Designing a nanobody against an AMP-binding enzyme from Aeromonas hydrophila

This site on the AMP-binding enzyme of Aeromonas hydrophila poses a mixed chemical problem. Acidic side chains, exposed backbone and small nonpolar patches lie close together, and a binder has to cover the nonpolar parts while replacing the hydrogen bonds that the polar parts make with water. All structures and binding outcomes here come from a computational model, and none from an experiment.

The target sequence, possibly one domain of the enzyme, is: SWGENIQPETIEQRLVDHPAVAQALVVPMPSDEWGQRPAAFIDWHGEPVPDSELAAWIRNALPGFMVPDHWLPWPDLGGNLKPSRQRLGKIAQQQTTRARQAE

The starting nanobody, 122 residues long, is: QVQLVESGGGLVQAGGSLRLSCAASGSISDFRAMGWYRQAPGKQRELVAVITSDGKILYADSVEGRSTISSDNAKNTVYLQLSSLKPEDTAVYYCNAKEPRNAATRETDSYWGQGTQVTVSS

Computed backbone of the complex, before any changes:
């Protein structure tokens, strides 16, 4: 689970080591399994790579429970807003709600 | 601005070997990671090998066992030795360098070389 053994900065550092990744922030997101799981927001240098490639990239260096369940595009925050874990966490919660409603 | 220049590509017969070099205009010890990608015609650019500043190395499955990445900090150069080359290895090979994440902006800079062509004939 999120709160026991996951340091979001560890996942973020592994993600930004990937050449295609410009920025990454990892936040908790509701899961059907056990409360909250990592979700990653990715800002790209150019063309994105598939989520499965990033998942394998994480798995190569980190335990499997640290692999994010959700991969989200970097939101448009406007020119004056800085990204933060709190702000992106709220966006992730909103996206979970929208996805469930669309089903 | 960091510049990366690849060399060592060329035409080689299947089963042969090449050593690619990536010379950096600055100190490679300042990067968080350096590595190699390749792009064949009509395909997406794919990872080949990466070495991080903490010594971890990742090889793509397609070249594992046939490639070796190394660095020489004194020469500011990263190398990729390819052996047992196959026609499927034909691609433009690009060097990449990643700076540490900026503490204030959380951004990382990614620098790419111009690429060096490797062509493997059967």
């Amino acid at each position: 689970s999120w709160g026991e053994n996951i340091q979001p900065e560890t996942i973020e550092q592994r993600l930004v080591d990937h050449p295609a990744v410009a920025q990454a922030l990892v936040v908790p997101m509701p899961s059907d399994e056990w409360g909250q799981r990592p979700a990653a927001f990715i800002d790209w240098h150019g063309e994105p790579v598939p989520d499965s490639e990033l998942a394998a990239w994480i798995r190569n260096a980190l335990p499997g429970f640290m692999v994010p369940d959700h991969w989200l595009p970097w939101p448009d925050l406007g020119g004056n807003l800085k990204p933060s874990r709190q702000r992106l966490g709220k966006i992730a919660q909103q996206q979970t709600t929208r996805a469930r409603q669309a089903e | 601005q960091v510049q990366l220049v690849e060399s060592g590509g060329g035409l080689v017969q299947a089963g042969g070997s090449l050593r690619l070099s990536c010379a950096a205009s600055g100190s490679i010890s300042d990067f968080r990671a350096m590595g190699w990608y390749r792009q064949a015609p009509g395909k997406q650019r794919e990872l080949v090998a990466v070495i991080t500043s903490d010594g971890k190395i990742l090889y793509a499955d397609s070249v594992e066992g046939r490639s070796t990445i190394s660095s020489d900090n004194a020469k500011n150069t990263v190398y990729l030795q390819l052996s047992s080359l196959k026609p499927e290895d034909t691609a433009v090979y690009y060097c990449n360098a990643k700076e540490p994440r900026n503490a204030a902006t959380r951004e990382t800079d990614s620098y790419w070389g111009q690429g060096t062509q490797v062509t493997v004939s059967s």

Numbering runs sequentially along each chain, with no antibody scheme. The site includes a helix carrying E12, Q13, V16 and D17, a loop from H18 to V21, and a strand from A22 to L25, together with D43, H45 and a second helix carrying W57 and N60. The nanobody meets it with its three binding loops, CDR1, CDR2 and CDR3, and several framework residues. Each trial makes one replacement in the running best, which is at first the starting design.

Trial 1 changes A to Y at position 33, in CDR1, and the variant is less likely to bind, by the model. The alanine only grazes the target's D17, and with tyrosine the model finds no reliable placement for the nanobody. A large ring may not fit this close to the helix.

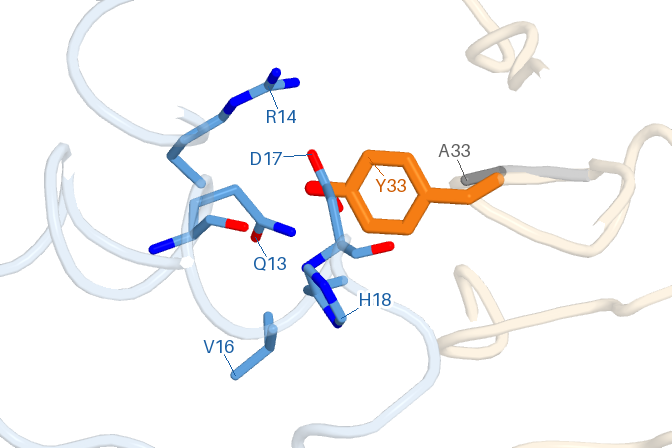
A to Y at position 33, laid onto the earlier pose near target Q13, V16 and D17, with the old side chain gray, the new one orange and target residues blue. In every panel, a dashed line is a polar contact in that particular model; the text counts only contacts that most of the models share.

In trial 2, T to D at position 52, in CDR2, lowers the predicted likelihood of binding. The threonine also sits at the edge of contact with the target's D17, and the variant has no dependable pose. Repulsion between two carboxylates is a plausible cause.

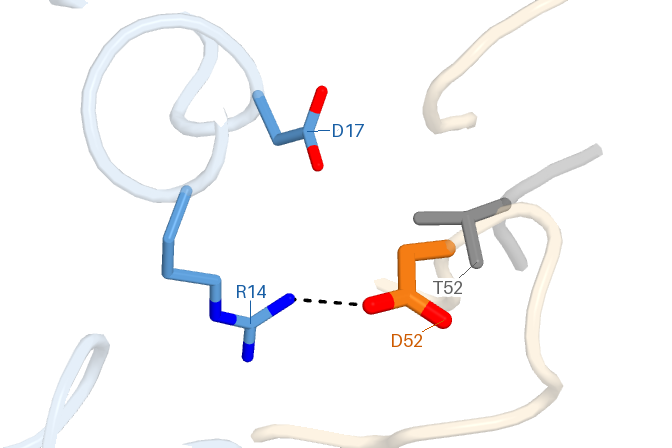
T to D at position 52, with target R14 and D17.

Trial 3 takes T to V at position 108, in CDR3, and the model judges binding less likely. The threonine rests against the target's V16 and hydrogen bonds to the backbone of V21 and A22, while its own backbone bonds to the A22 backbone and to H45. Valine has nearly the same shape, but a methyl replaces the hydroxyl, and no convincing pose emerges. The likely cost is a branched side chain pressed against polar backbone that it cannot bond to.

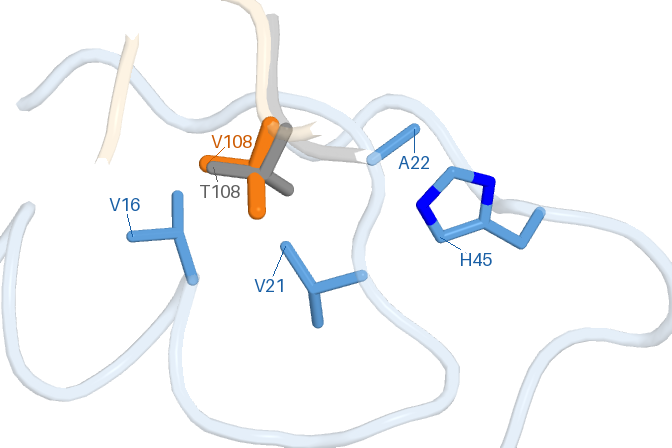
T to V at position 108, with target V16, V21, A22 and H45.

With E to S at position 107, trial 4 yields a design less likely to bind, by the model. The glutamate in this CDR3 position lies against the target's Q23, and the serine variant cannot be placed with confidence. Serine may be too short to preserve that packing.

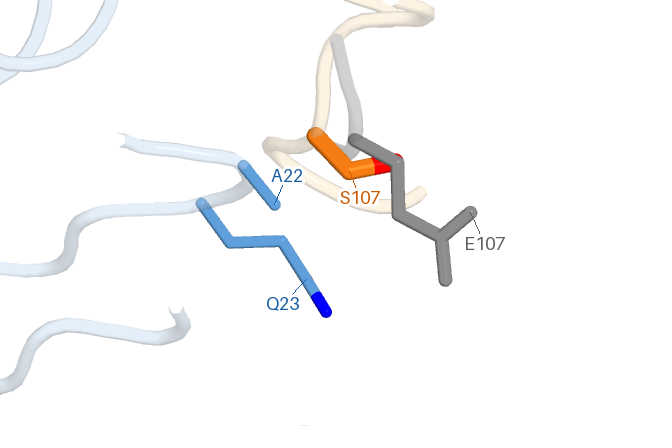
E to S at position 107, with target A22 and Q23.

Trial 5 tries E to K at position 107, and the predicted chance of binding is about the same. Lysine packs against the target's Q23 as glutamate does, and the binder's T52 picks up a contact with the target's W57. Reversing the charge makes little difference, which suggests that the long stem common to both residues is what serves here. The starting design remains the running best.

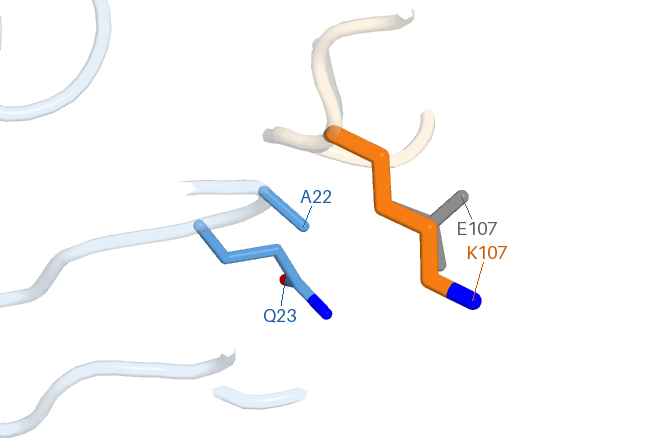
E to K at position 107, with target A22 and Q23.

Trial 6, E to R at position 107, makes the nanobody more likely to bind, by the model. Arginine keeps the packing on the target's Q23 and adds a salt bridge to D43. The backbone of the binder's I57 also gains a hydrogen bond to the target's N60. Arginine's longer reach and broad guanidinium group probably allow a pairing with D43 that lysine does not make. R107 is carried forward.

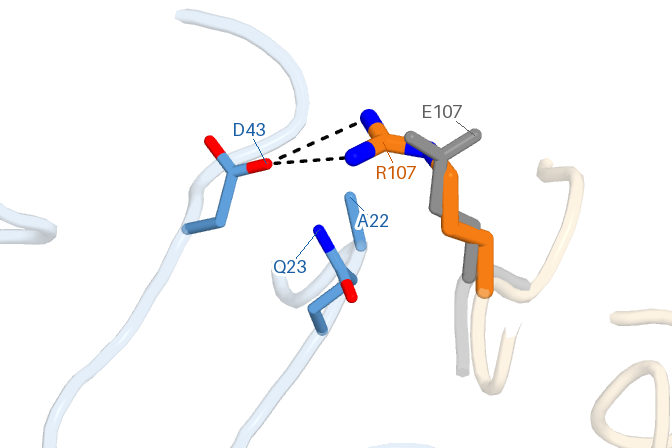
E to R at position 107, with target A22, Q23 and D43.

Trial 7 replaces T with I at position 105, in CDR3, and binding becomes far less likely in the model. The threonine merely brushes the target's Q23, yet the isoleucine variant has no trustworthy pose. So light a contact does not explain so large a loss.

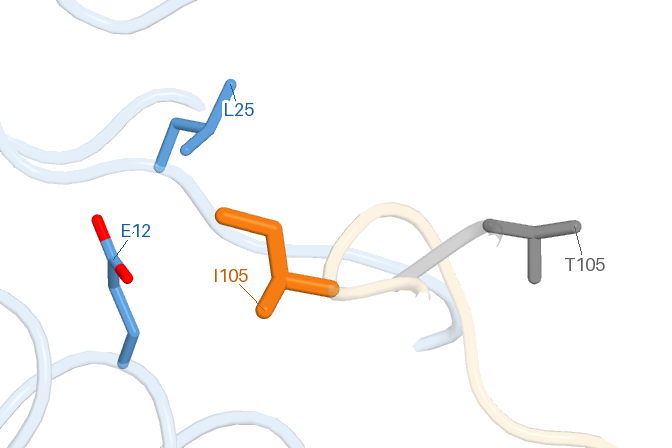
T to I at position 105, laid onto the earlier pose, with target E12 and L25.

In trial 8, T to A at position 108 raises the modelled likelihood of binding. Alanine gives up the threonine's hydrogen bond to the target's V21 backbone, but it keeps the contact with V16 and both of its own backbone bonds, to A22 and H45. The hydroxyl is therefore dispensable if the side chain shrinks. One reading is that space is tight: threonine partly pays for its bulk with a hydrogen bond, valine cannot, and alanine fits easily. A108 joins R107 in the running best.

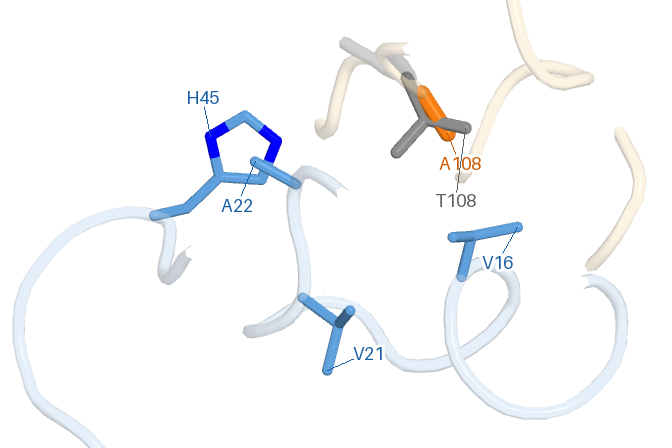
T to A at position 108, with target V16, V21, A22 and H45.

Trial 9 swaps K for R at position 98, in CDR3, leaving the design less likely to bind, by the model. The lysine hydrogen bonds to the target's backbone at V16, H18 and V21 and packs against D17 and P19. Arginine keeps all of these, but its neighbours shift. The binder's A108 loses the target's V16, which R101 now touches, and the binder's S110 loses both its bond to the P19 backbone and its packing on H45. The larger head group seems to fit only at the expense of the rest of the loop.

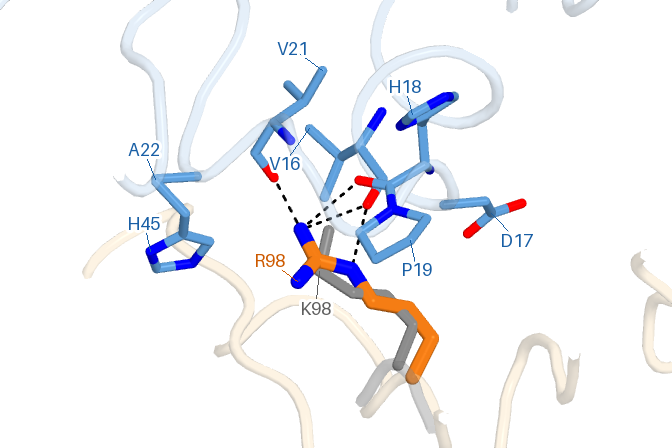
K to R at position 98, with target V16, H18, P19, V21 and H45.

For trial 10, D to G at position 109, the model finds binding about as likely as before. Both residues at this CDR3 position make only glancing contact with the target's H45. Elsewhere the binder's R101 gains the target's V16, and the binder's K56 loses A61. The aspartate appears to contribute little, but removing it brings no clear gain, so it stays.

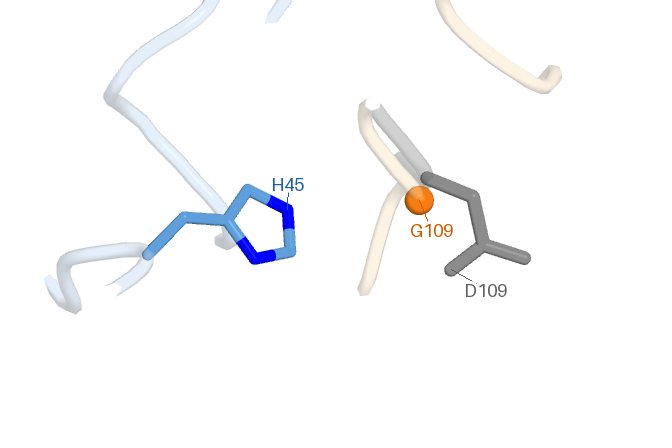
D to G at position 109, with target H45.

Trial 11 changes A to V at position 108, and the result is far less likely to bind, by the model. Alanine sits against the target's V16 with its backbone bonded to A22 and H45, whereas valine leaves the model without a credible complex. Two extra methyl groups probably keep the backbones from meeting.

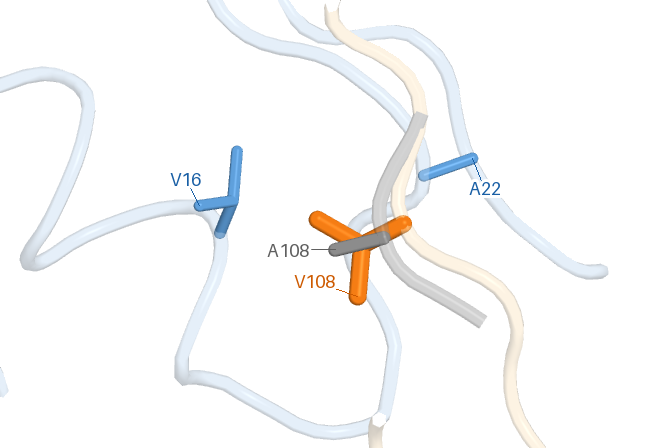
A to V at position 108, with target V16 and A22.

In trial 12, N to R at position 96, at the base of CDR3, sharply reduces the predicted likelihood of binding. Asparagine packs on the target's P19, and arginine does the same while adding a hydrogen bond to its backbone. The binder's V50, T52 and R101 gain contacts, but its W112 loses the target's P19, K98 loses D17, and L58 loses N60. The long side chain may disturb the fit around the proline, though these exchanges do not clearly account for the size of the drop.

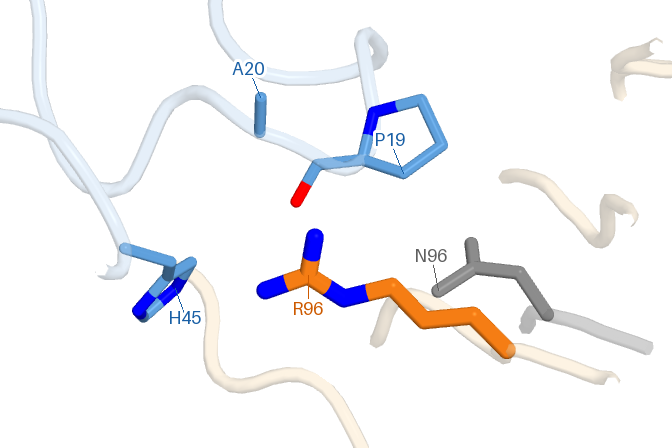
N to R at position 96, with target P19, A20 and H45.

Trial 13 puts N in place of R at position 107, and the model rates the variant less likely to bind. Asparagine still packs on the target's Q23, but the salt bridge to D43 is gone, which supports the idea that this bridge is arginine's advantage. The binder's R101 again gains the target's V16 without rescuing the design.

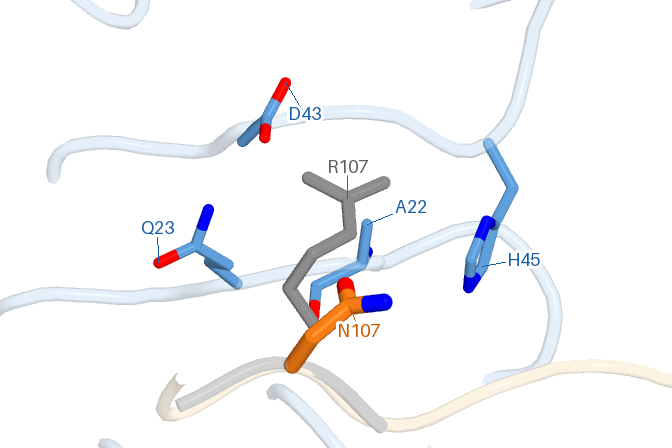
R to N at position 107, with target Q23, D43 and H45.

Trial 14, R to T at position 106, in CDR3, gives a design less likely to bind, by the model. In the starting design this arginine forms a salt bridge with the target's E12 and packs on L25, close to the like charge of R85. In the running best it only skims A22, Q23 and L25. Threonine makes a hydrogen bond to Q23, and the binder's R101 touches V16, but these do not compensate. A short side chain may leave too much of the surface near L25 uncovered.

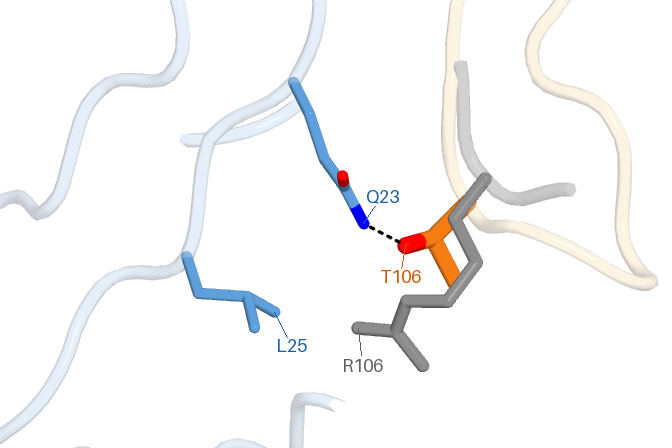
R to T at position 106, with target Q23 and L25.

With R to Y at position 106, trial 15 makes binding more likely in the model. Where arginine has only faint contacts, tyrosine packs against the target's E12, L25 and P83. The binder's R107 and the backbone of its T105 both gain hydrogen bonds to Q23, while R101 gains V16 and K56 loses A61. A broad, uncharged ring plausibly suits the leucine and proline, and it brings no positive charge toward the target's R85. Y106 is carried forward with R107 and A108.

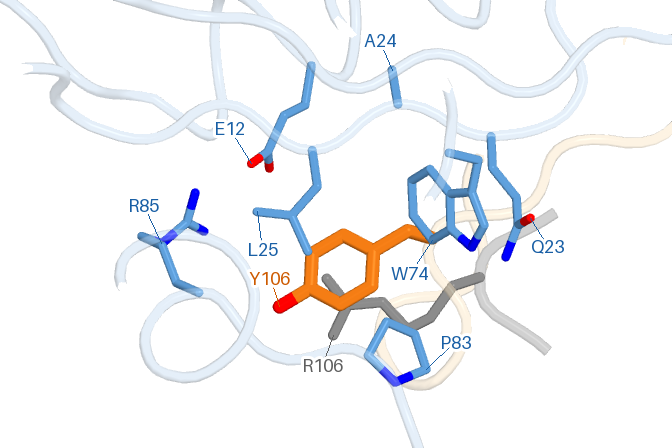
R to Y at position 106, with target E12, Q23, L25, P83 and R85.

Trial 16 revisits K to R at position 98 in this new setting, and the design is far less likely to bind, by the model. Arginine retains the hydrogen bonds to the target's V16, H18 and V21 backbone but loses the packing on D17. The binder's S110 once more lets go of P19 and H45, and its L47 loses the target's W57, although T52 and I57 gain contacts with that helix. The repeated loss at S110 suggests that lysine's compact tip fits this loop better.

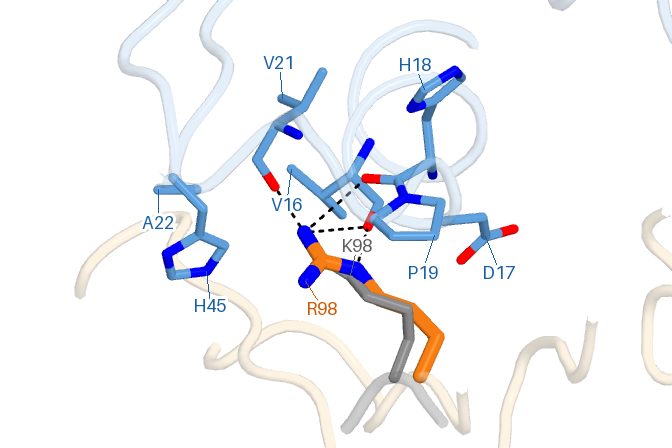
K to R at position 98, with target V16, D17, H18, P19, V21 and H45.

Trial 17 makes the replacement A to V at position 108 with Y106 present, and the predicted likelihood of binding falls steeply. Alanine holds its contacts with the target's V16, A22 and H45, while the valine variant again has no reliable pose. Better packing two residues away apparently creates no extra room here.

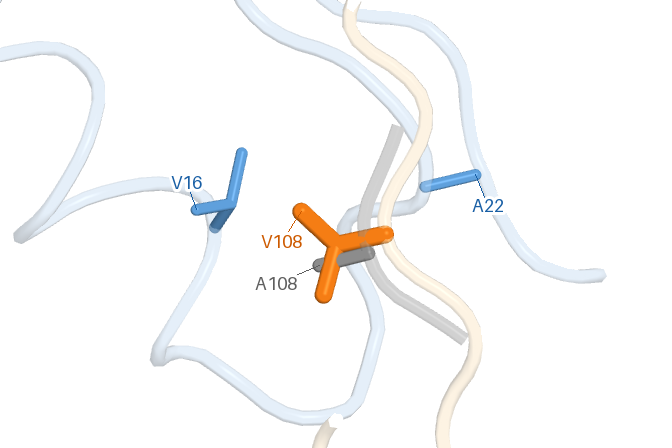
A to V at position 108, with target V16 and A22.

The best design overall is the one from trial 15, with Y106, R107 and A108 side by side in CDR3. By the model it is far more likely to bind than the starting nanobody, although confidence in its predicted interface is only moderate.

Its sequence is: QVQLVESGGGLVQAGGSLRLSCAASGSISDFRAMGWYRQAPGKQRELVAVITSDGKILYADSVEGRSTISSDNAKNTVYLQLSSLKPEDTAVYYCNAKEPRNAATYRADSYWGQGTQVTVSS

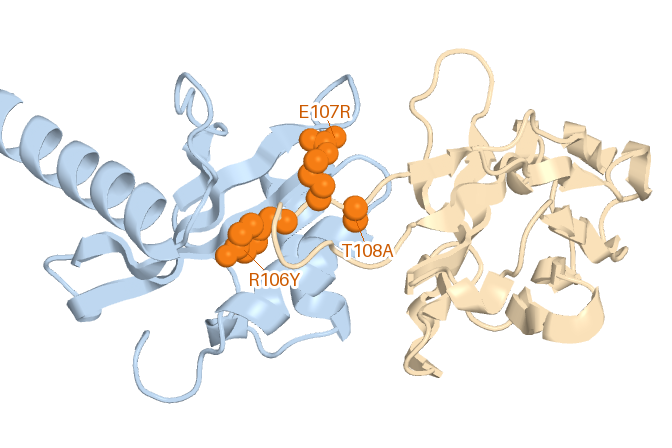
The whole final complex, with the target pale blue, the binder pale orange and the side chains that differ from the start as orange spheres.

For this target, the predictions favor a CDR3 that lies close against the strand beginning at A22. The binder needs an aromatic ring at 106 to cover the target's L25 and P83, arginine at 107 to lie along Q23 and reach D43, and a small residue at 108 so that its backbone can bond to A22 and H45. Lysine at 98 serves the backbone of V16, H18 and V21, with N96 and S110 fitting around P19. The binder's R32 and R101 pair with the target's D17 and E12, its Y37 and W112 cover P19, and its L47, V50 and L58 cover W57, though no trial replaces these residues.

The predictions disfavor valine at 108, arginine at 96 or 98, and short polar side chains at 106 or 107. They also argue against tyrosine at 33, aspartate at 52 and isoleucine at 105, even though the original residues there hardly touch the target.